The target was spore coat protein from Clostridia.

Target sequence: MQNITDREILNVLLDQHKLGASSLTNMILESTNQYLRNDATSILTKTFQHQKQIHDLMTQKGWYQTQNASQQDISRAQQEMANIQQSAGM

Starting minibinder sequence: SLRRALIRVLSIMANSDDPEEVFNRVFEVVERYLEENPDLSDDDRIVIEAAKHLLLILKLIVKYPDDPRLRRLFRKMVDLRRARQ

Structure prediction before any mutation:
């Protein structure tokens, strides 16, 4: 009997969406089949939306996983831009 | 319960290499759950809709059977579940 937590289920779903997004992007960029490109692009857009929803839900529940360094760098850059805009007397 | 339904979805994905079988069985589990639970919370809806979305990737495999990259993606997605043991 396998015990699996809600946190582990959400992590699997999140990782599957991340893998899907990266793989679909590569397939779109390499594909000459316009029908595949169109279908994959539509699915990719929804993949981004669902990944964000899962990520935000996990954040809300305090179920943080290790963030990669690029995400931390992005968040810091966004905060620095906001600070610069405020200091410039916007 | 939603947890039990999601465990069944992940189990179906892990135990079959046939994308059409996986799609049909997962779709049935999800649709039955939605029929039995019309008053889903916002959180539960986010989770179940995310699980449904993965079915769209499986449909690409059926629609474009000549592209081996889609079947490879499916295998990688299944392996993510196993790798998190």
């Amino acid at each position: 009997m396998q015990n699996i937590t809600d946190r582990e289920i959400l992590n699997v779903l999140l990782d599957q969406h991340k893998l899907g997004a990266s793989s679909l992007t590569n397939m779109i960029l390499e594909s000459t089949n316009q029908y595949l490109r169109n279908d994959a692009t539509s699915i990719l857009t929804k993949t981004f939306q669902h990944q964000k929803q899962i990520h935000d839900l996990m954040t809300q529940k305090g179920w943080y996983q290790t963030q990669n360094a690029s995400q931390q760098d992005i968040s810091r850059a966004q905060q620095e831009m906001a600070n610069i805009q405020q200091s410039a007397g916007m | 319960s939603l947890r039990r339904a999601l465990i069944r979805v992940l189990s179906i994905m892990a135990n079959s290499d046939d994308p059409e079988e996986v799609f049909n069985r997962v779709f049935e589990v999800v649709e039955r759950y939605l029929e039995e639970n019309p008053d889903l919370s916002d959180d539960d809806r986010i989770v179940i809709e995310a699980a449904k979305h993965l079915l769209l990737i499986l449909k690409l495999i059926v629609k474009y059977p000549d592209d081996p990259r889609l079947r490879r993606l499916f295998r990688k997605m299944v392996d993510l579940r196993r790798a998190r043991q």

All structures and binding outcomes described here were predicted by computation, and none was measured in an experiment.

The first trial, V47F in helix 3 of the binder, was predicted to impair binding. Val47 had rested against the target's Leu10, whereas the phenylalanine found no steady partner, suggesting that the ring fitted this spot poorly. Although the binder's Asp43 and Ile46 gained contacts, its Ala50 lost touch with target Ile54. The starting design remained the current lead.

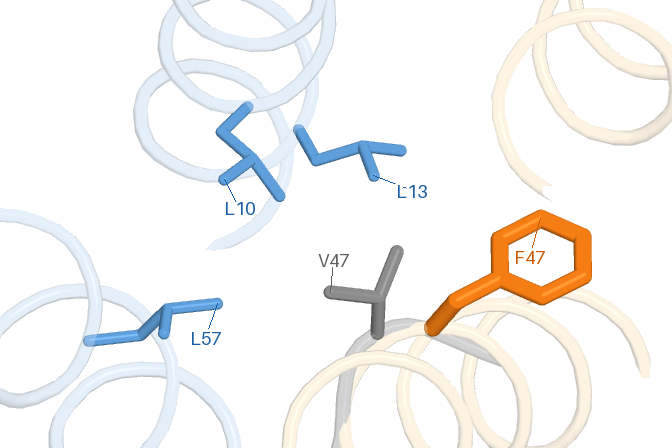
V47F with target Leu10, Leu13 and Leu57, showing the old side chain in gray, the new one in orange and the target's residues in blue. Throughout, dashed lines are the polar contacts of just the one model drawn; the text goes by what most predictions agree on, which may be fewer bonds.

With A50L, in the second trial, predicted affinity was far lower. Ala50, also in helix 3, had set its methyl group against the target's Ile54. The leucine variant could not be placed on the target with confidence, so crowding by the larger side chain was a plausible but unconfirmed explanation. The substitution was dropped.

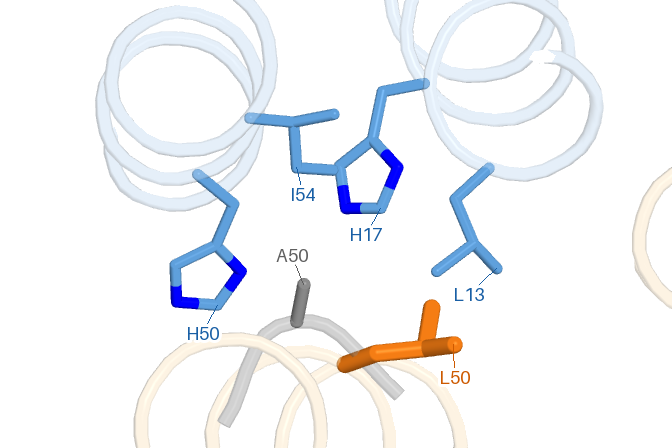
A50L with target Leu13, His17, His50 and Ile54.

Trial 3 introduced R84Y in helix 4 and outperformed the starting design in silico. Arg84 had lain against the target's Asn11 and Val12 and formed a salt bridge with its Asp15. Tyrosine kept both neighbors and hydrogen-bonded to Asp15 instead. Its ring may have suited this surface, but contacts also shifted elsewhere, with binder Leu60 reaching target Leu36 and Ala40, so the source of the gain was uncertain. This variant became the current lead.

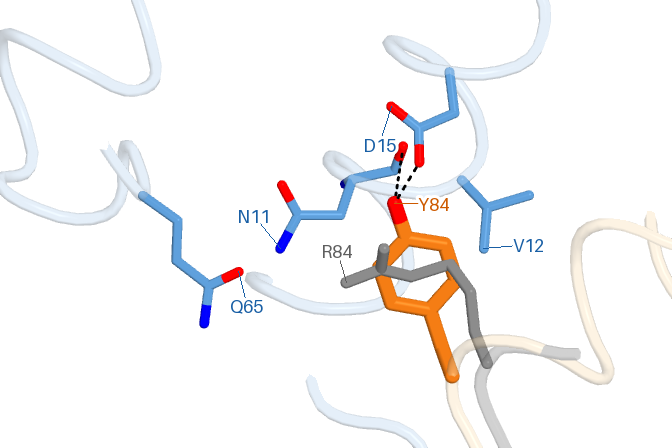
R84Y beside the target's Asn11, Val12, Asp15 and Gln65.

The predicted effect of H53E, in trial 4, was negative. From helix 3, His53 had contacted the target's Ile43, Lys46, Thr47 and His50, with hydrogen bonds to both the backbone and side chain of Thr47. Glutamate hydrogen-bonded to target His17, Thr47 and His50 but gave up Ile43 and Lys46. Those bonds may not have repaid the cost of drawing a charged, flexible side chain out of water. The current lead kept histidine.

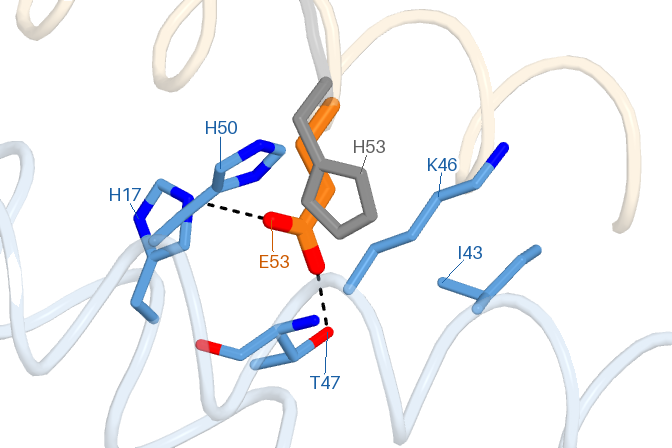
H53E among target residues His17, Ile43, Lys46, Thr47 and His50.

In trial 5, Y64I was predicted to diminish binding sharply. Tyr64, in the binder's loop after helix 3, had leaned on target Leu36 and hydrogen-bonded to the target's Asp39 and the backbone of its Tyr35 and Leu36. Isoleucine, whose side chain cannot form such bonds, only grazed target Met27. The whole binder shifted, and its distant Ile7 lost contact with target Ile4 and Ile9. The tyrosine thus appeared to anchor the binder's position, and it was retained.

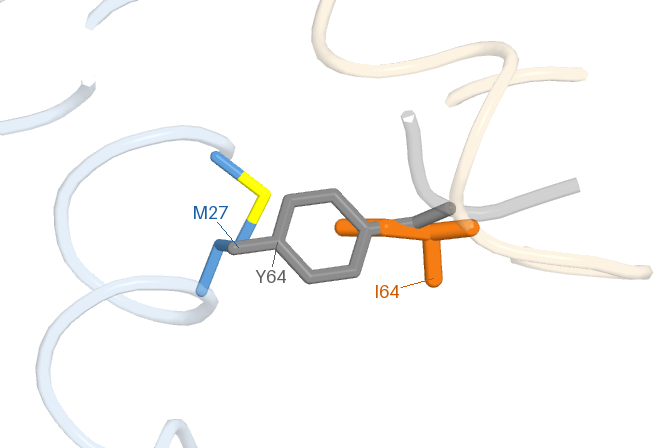
Y64I near target Met27, with the old binder laid onto the new pose.

Trial 6, R3H in helix 1, left predicted affinity about the same. Arg3 had made a hydrogen bond to the backbone of target Ile4 and a salt bridge with target Asp6. Histidine hydrogen-bonded to both partners and also touched the target's Thr5 and Ile9, which probably made it an adequate stand-in. The substitution was not carried forward.

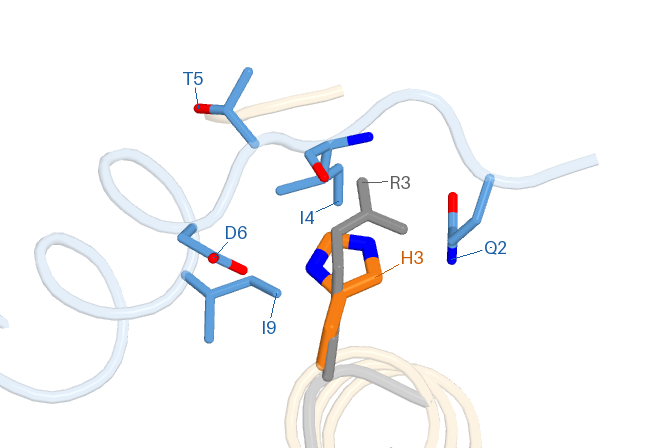
R3H with target Gln2, Ile4, Thr5, Asp6 and Ile9.

A50N, in trial 7, underperformed the current lead in silico by a wide margin. Ala50 had touched target Ile54 while its backbone hydrogen-bonded to target His17. Asparagine contacted the target's His17, His50 and Ile54 and formed a hydrogen bond with its Gln53. The added contacts did not account for the loss, but a larger polar group may have been costly to bury in so tight a space. Alanine stayed.

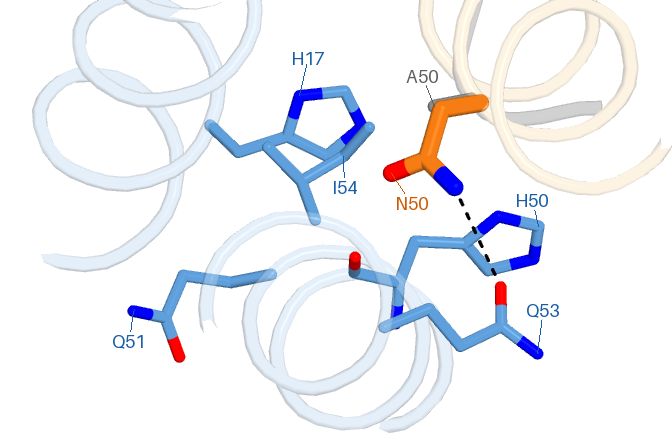
A50N and the target's His17, His50, Gln51, Gln53 and Ile54.

Predicted affinity was lower with R3M in trial 8. Methionine lay against the target's Asp6 and Ile9, but it reproduced neither arginine's salt bridge to Asp6 nor its hydrogen bond to the backbone of target Ile4. Taken with the histidine result, this suggested that polar links mattered more here than side-chain length. The current lead was unchanged.

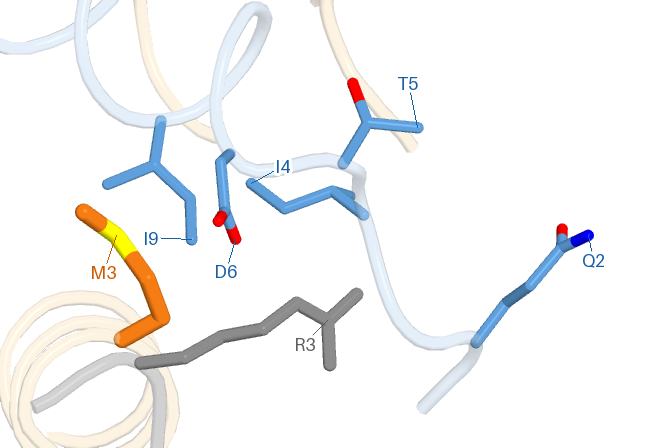
R3M alongside target Gln2, Ile4, Thr5, Asp6 and Ile9.

Trial 9 tested H53Q, which was predicted to impair binding. Like histidine, glutamine contacted the target's Lys46, Thr47 and His50 and hydrogen-bonded to Thr47. It also reached target His17 and exchanged the bond to the Thr47 backbone for one to the backbone of target Ile43. These contacts offered no clear reason for the loss, though glutamine shares glutamate's length and flexibility. It was set aside.

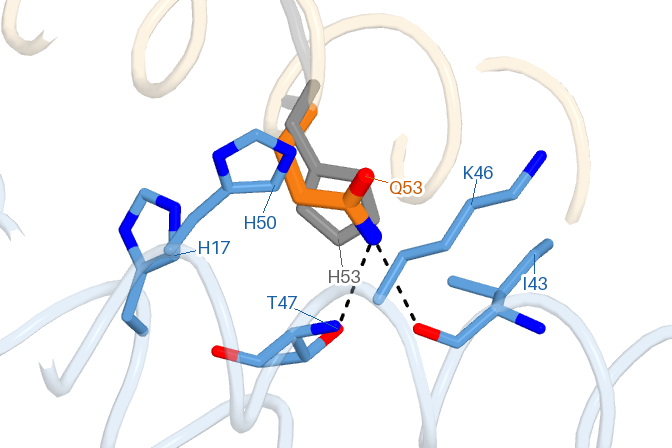
H53Q with target His17, Ile43, Lys46, Thr47 and His50.

Trial 10 tested H53N, which was predicted to boost binding. Asparagine gave up histidine's contact with target Ile43, stayed against the target's Lys46 and His50, and hydrogen-bonded to its His17 and Thr47. Glutamate had bonded to that pair too, so the partners alone could not explain the gain. More likely, a short, neutral amide bridged them with less strain or loss of freedom. H53N joined R84Y in the current lead.

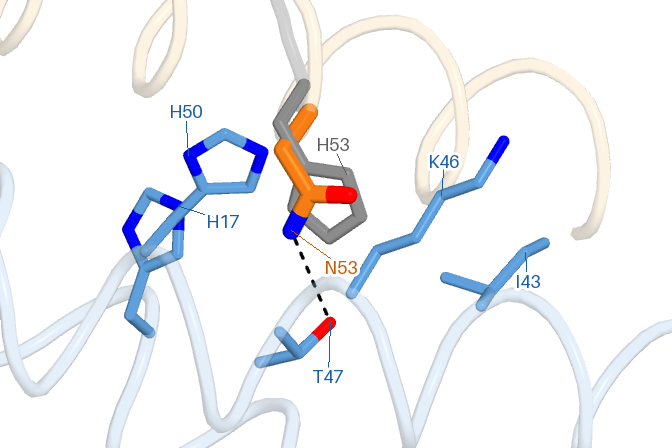
H53N with target His17, Ile43, Lys46, Thr47 and His50.

For L6M in helix 1, the substitution in trial 11, the predicted effect was positive. Leu6 had contacted target Ile9, and methionine kept that contact while extending to target Leu13. Its longer, unbranched side chain probably covered this hydrophobic patch more fully. Some contacts elsewhere lapsed, including that between binder Val47 and target Leu10, but the variant became the current lead.

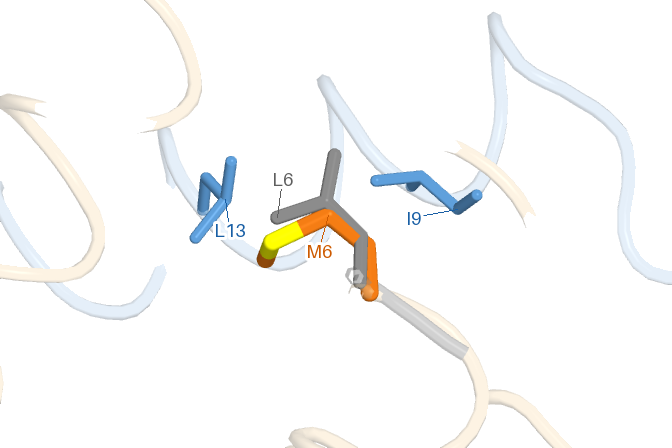
L6M next to the target's Ile9 and Leu13.

A50G made no appreciable difference to predicted binding in trial 12. Without alanine's methyl group against target Ile54, glycine only brushed that residue and the target's Leu13, His17 and His50. Neighboring binder residues may have compensated, as Ile46 gained contact with target Ile54 and Leu54 with target Leu13. The current lead retained alanine.

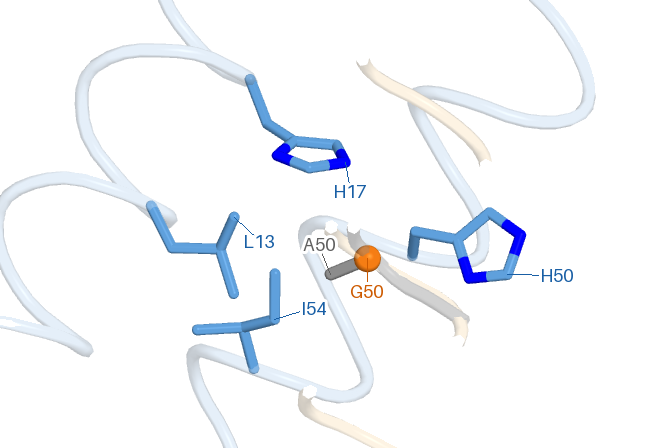
A50G among target Leu13, His17, His50 and Ile54.

In trial 13, L54I in helix 3 performed on a par with the current lead in silico. Leucine and isoleucine both sat against the target's Gln16 and His17, so the site appeared to tolerate different branching in a hydrophobic side chain of the same size. Leucine was kept.

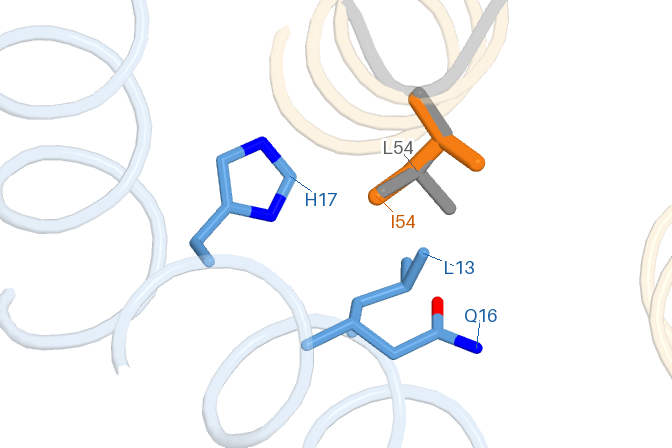
L54I with the target's Leu13, Gln16 and His17.

Trial 14, N53I, was predicted to impair binding severely. Isoleucine contacted the same target residues as asparagine, namely His17, Lys46, Thr47 and His50, but could not hydrogen-bond to His17 or Thr47. Covering those polar groups without offering them a partner was the likely penalty, and the substitution was rejected.

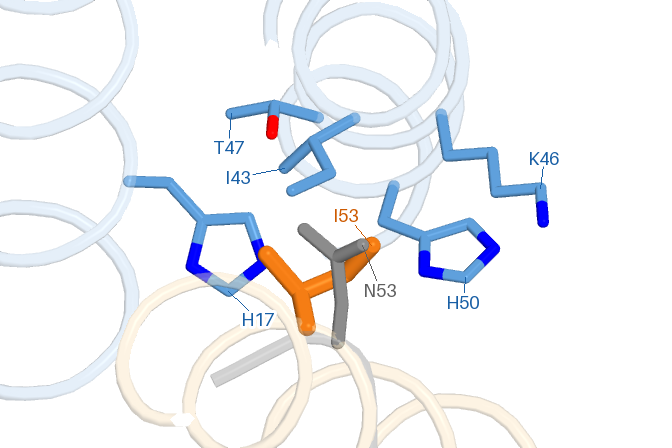
N53I beside target His17, Ile43, Lys46, Thr47 and His50.

The predicted effect of A50F in trial 15 was strongly negative. Whereas alanine had met target Ile54, the ring lay against the target's Leu13, Gln16 and His17. The binder's Leu54 lost its own contacts with Gln16 and His17, suggesting that phenylalanine found room only by displacing a neighbor. Alanine again remained.

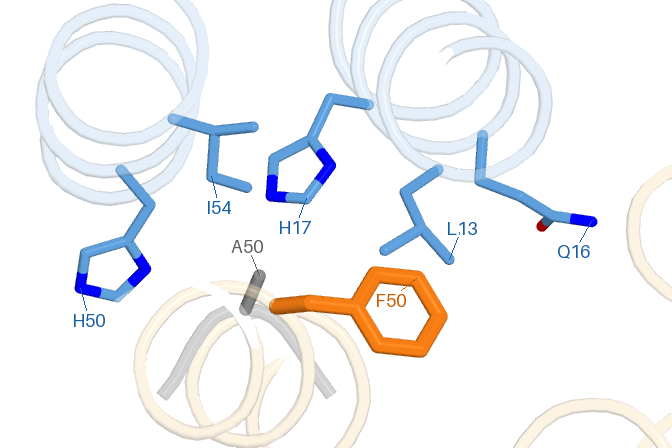
A50F with target Leu13, Gln16, His17, His50 and Ile54.

With R3K, in trial 16, predicted affinity was essentially unchanged. Lysine preserved the positive charge, the salt bridge to target Asp6 and the hydrogen bond to the backbone of target Ile4, and it added a contact with target Thr5. This supported the idea that the polar links mattered more than which residue supplied them. Arginine stayed in the current lead.

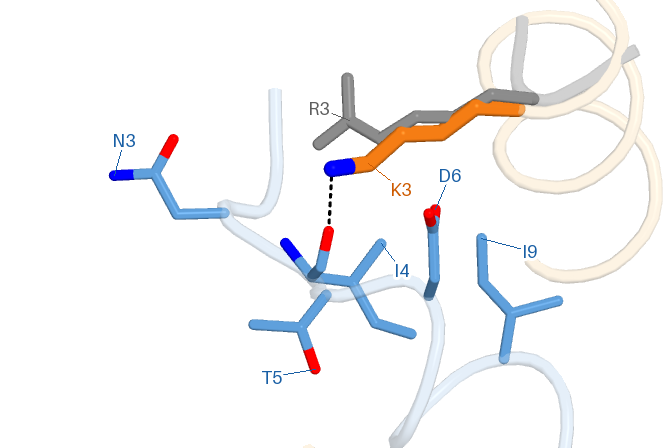
R3K near the target's Asn3, Ile4, Thr5, Asp6 and Ile9.

Trial 17, Y84R, restored the starting residue and roughly matched the current lead in silico. Arginine kept the contacts with target Asn11 and Val12 and replaced tyrosine's hydrogen bond to target Asp15 with a salt bridge. Tyrosine's earlier advantage was therefore not seen in a binder carrying H53N and L6M, and the contacts did not reveal why. Tyr84 was retained.

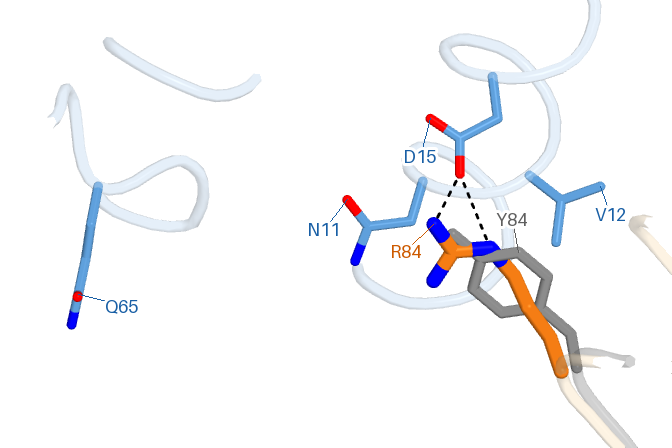
Y84R with target Asn11, Val12, Asp15 and Gln65.

In trial 18, R81V in helix 4 was predicted to improve binding. Arg81 had only skimmed the target's Ile4, Val12 and Gln16, and valine was similarly peripheral to its Met1, Val12 and Gln16. Elsewhere, binder Ile7 and Leu10 gained contact with target Met1 and binder Tyr84 with target Ile4, while binder Leu10 left target Ile9. The benefit may have been indirect, with a small, uncharged side chain letting the target's N-terminus settle closer. The substitution was kept.

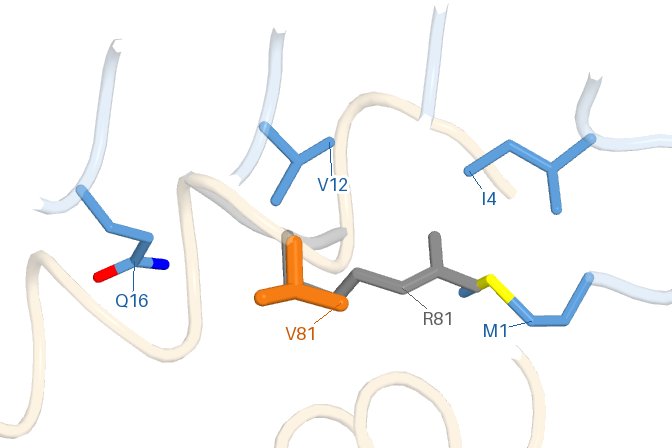
R81V and target residues Met1, Ile4, Val12 and Gln16.

The best design overall combined L6M, H53N, R81V and R84Y. Its predicted affinity was far higher than that of the starting design, and its interface was modelled with confidence.

Final sequence: SLRRAMIRVLSIMANSDDPEEVFNRVFEVVERYLEENPDLSDDDRIVIEAAKNLLLILKLIVKYPDDPRLRRLFRKMVDLVRAYQ

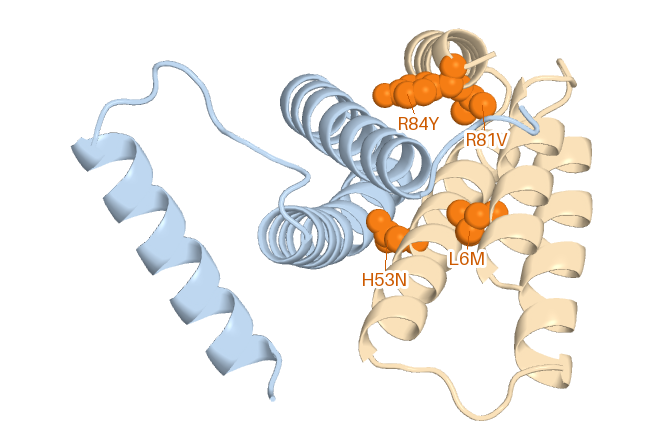
The whole final complex, with the target in pale blue, the binder in pale orange and the side chains that differ from the start as orange spheres.

The predictions favored a binder whose helix 3 fitted closely against the target. Binder position 50 needed a very small residue, alanine or glycine, and position 53 did best with a short, neutral asparagine linking target His17 and Thr47. Position 54 accepted leucine or isoleucine, while position 47 preferred valine to phenylalanine. In the following loop, binder Tyr64 appeared to be a key anchor through its hydrogen bonds to target Asp39 and the nearby backbone.

On helix 1, the predictions favored arginine, lysine or histidine at position 3 to engage target Ile4 and Asp6, and methionine at position 6 to span target Ile9 and Leu13. On helix 4, they preferred valine to arginine at position 81, and tyrosine at position 84 was at least as good as arginine. The modelled interface also included binder Leu56 and Leu60 against target Ile43, binder Leu73 and Leu80 against target Leu19, and salt bridges from binder Lys63 and Arg69 to target Asp39 and Glu30 respectively, although no trial tested these positions.

The changes most damaging to predicted binding were larger side chains at binder position 50 and isoleucine at positions 53 or 64. Glutamate or glutamine at 53, phenylalanine at 47 and nonpolar methionine at 3 were also best avoided.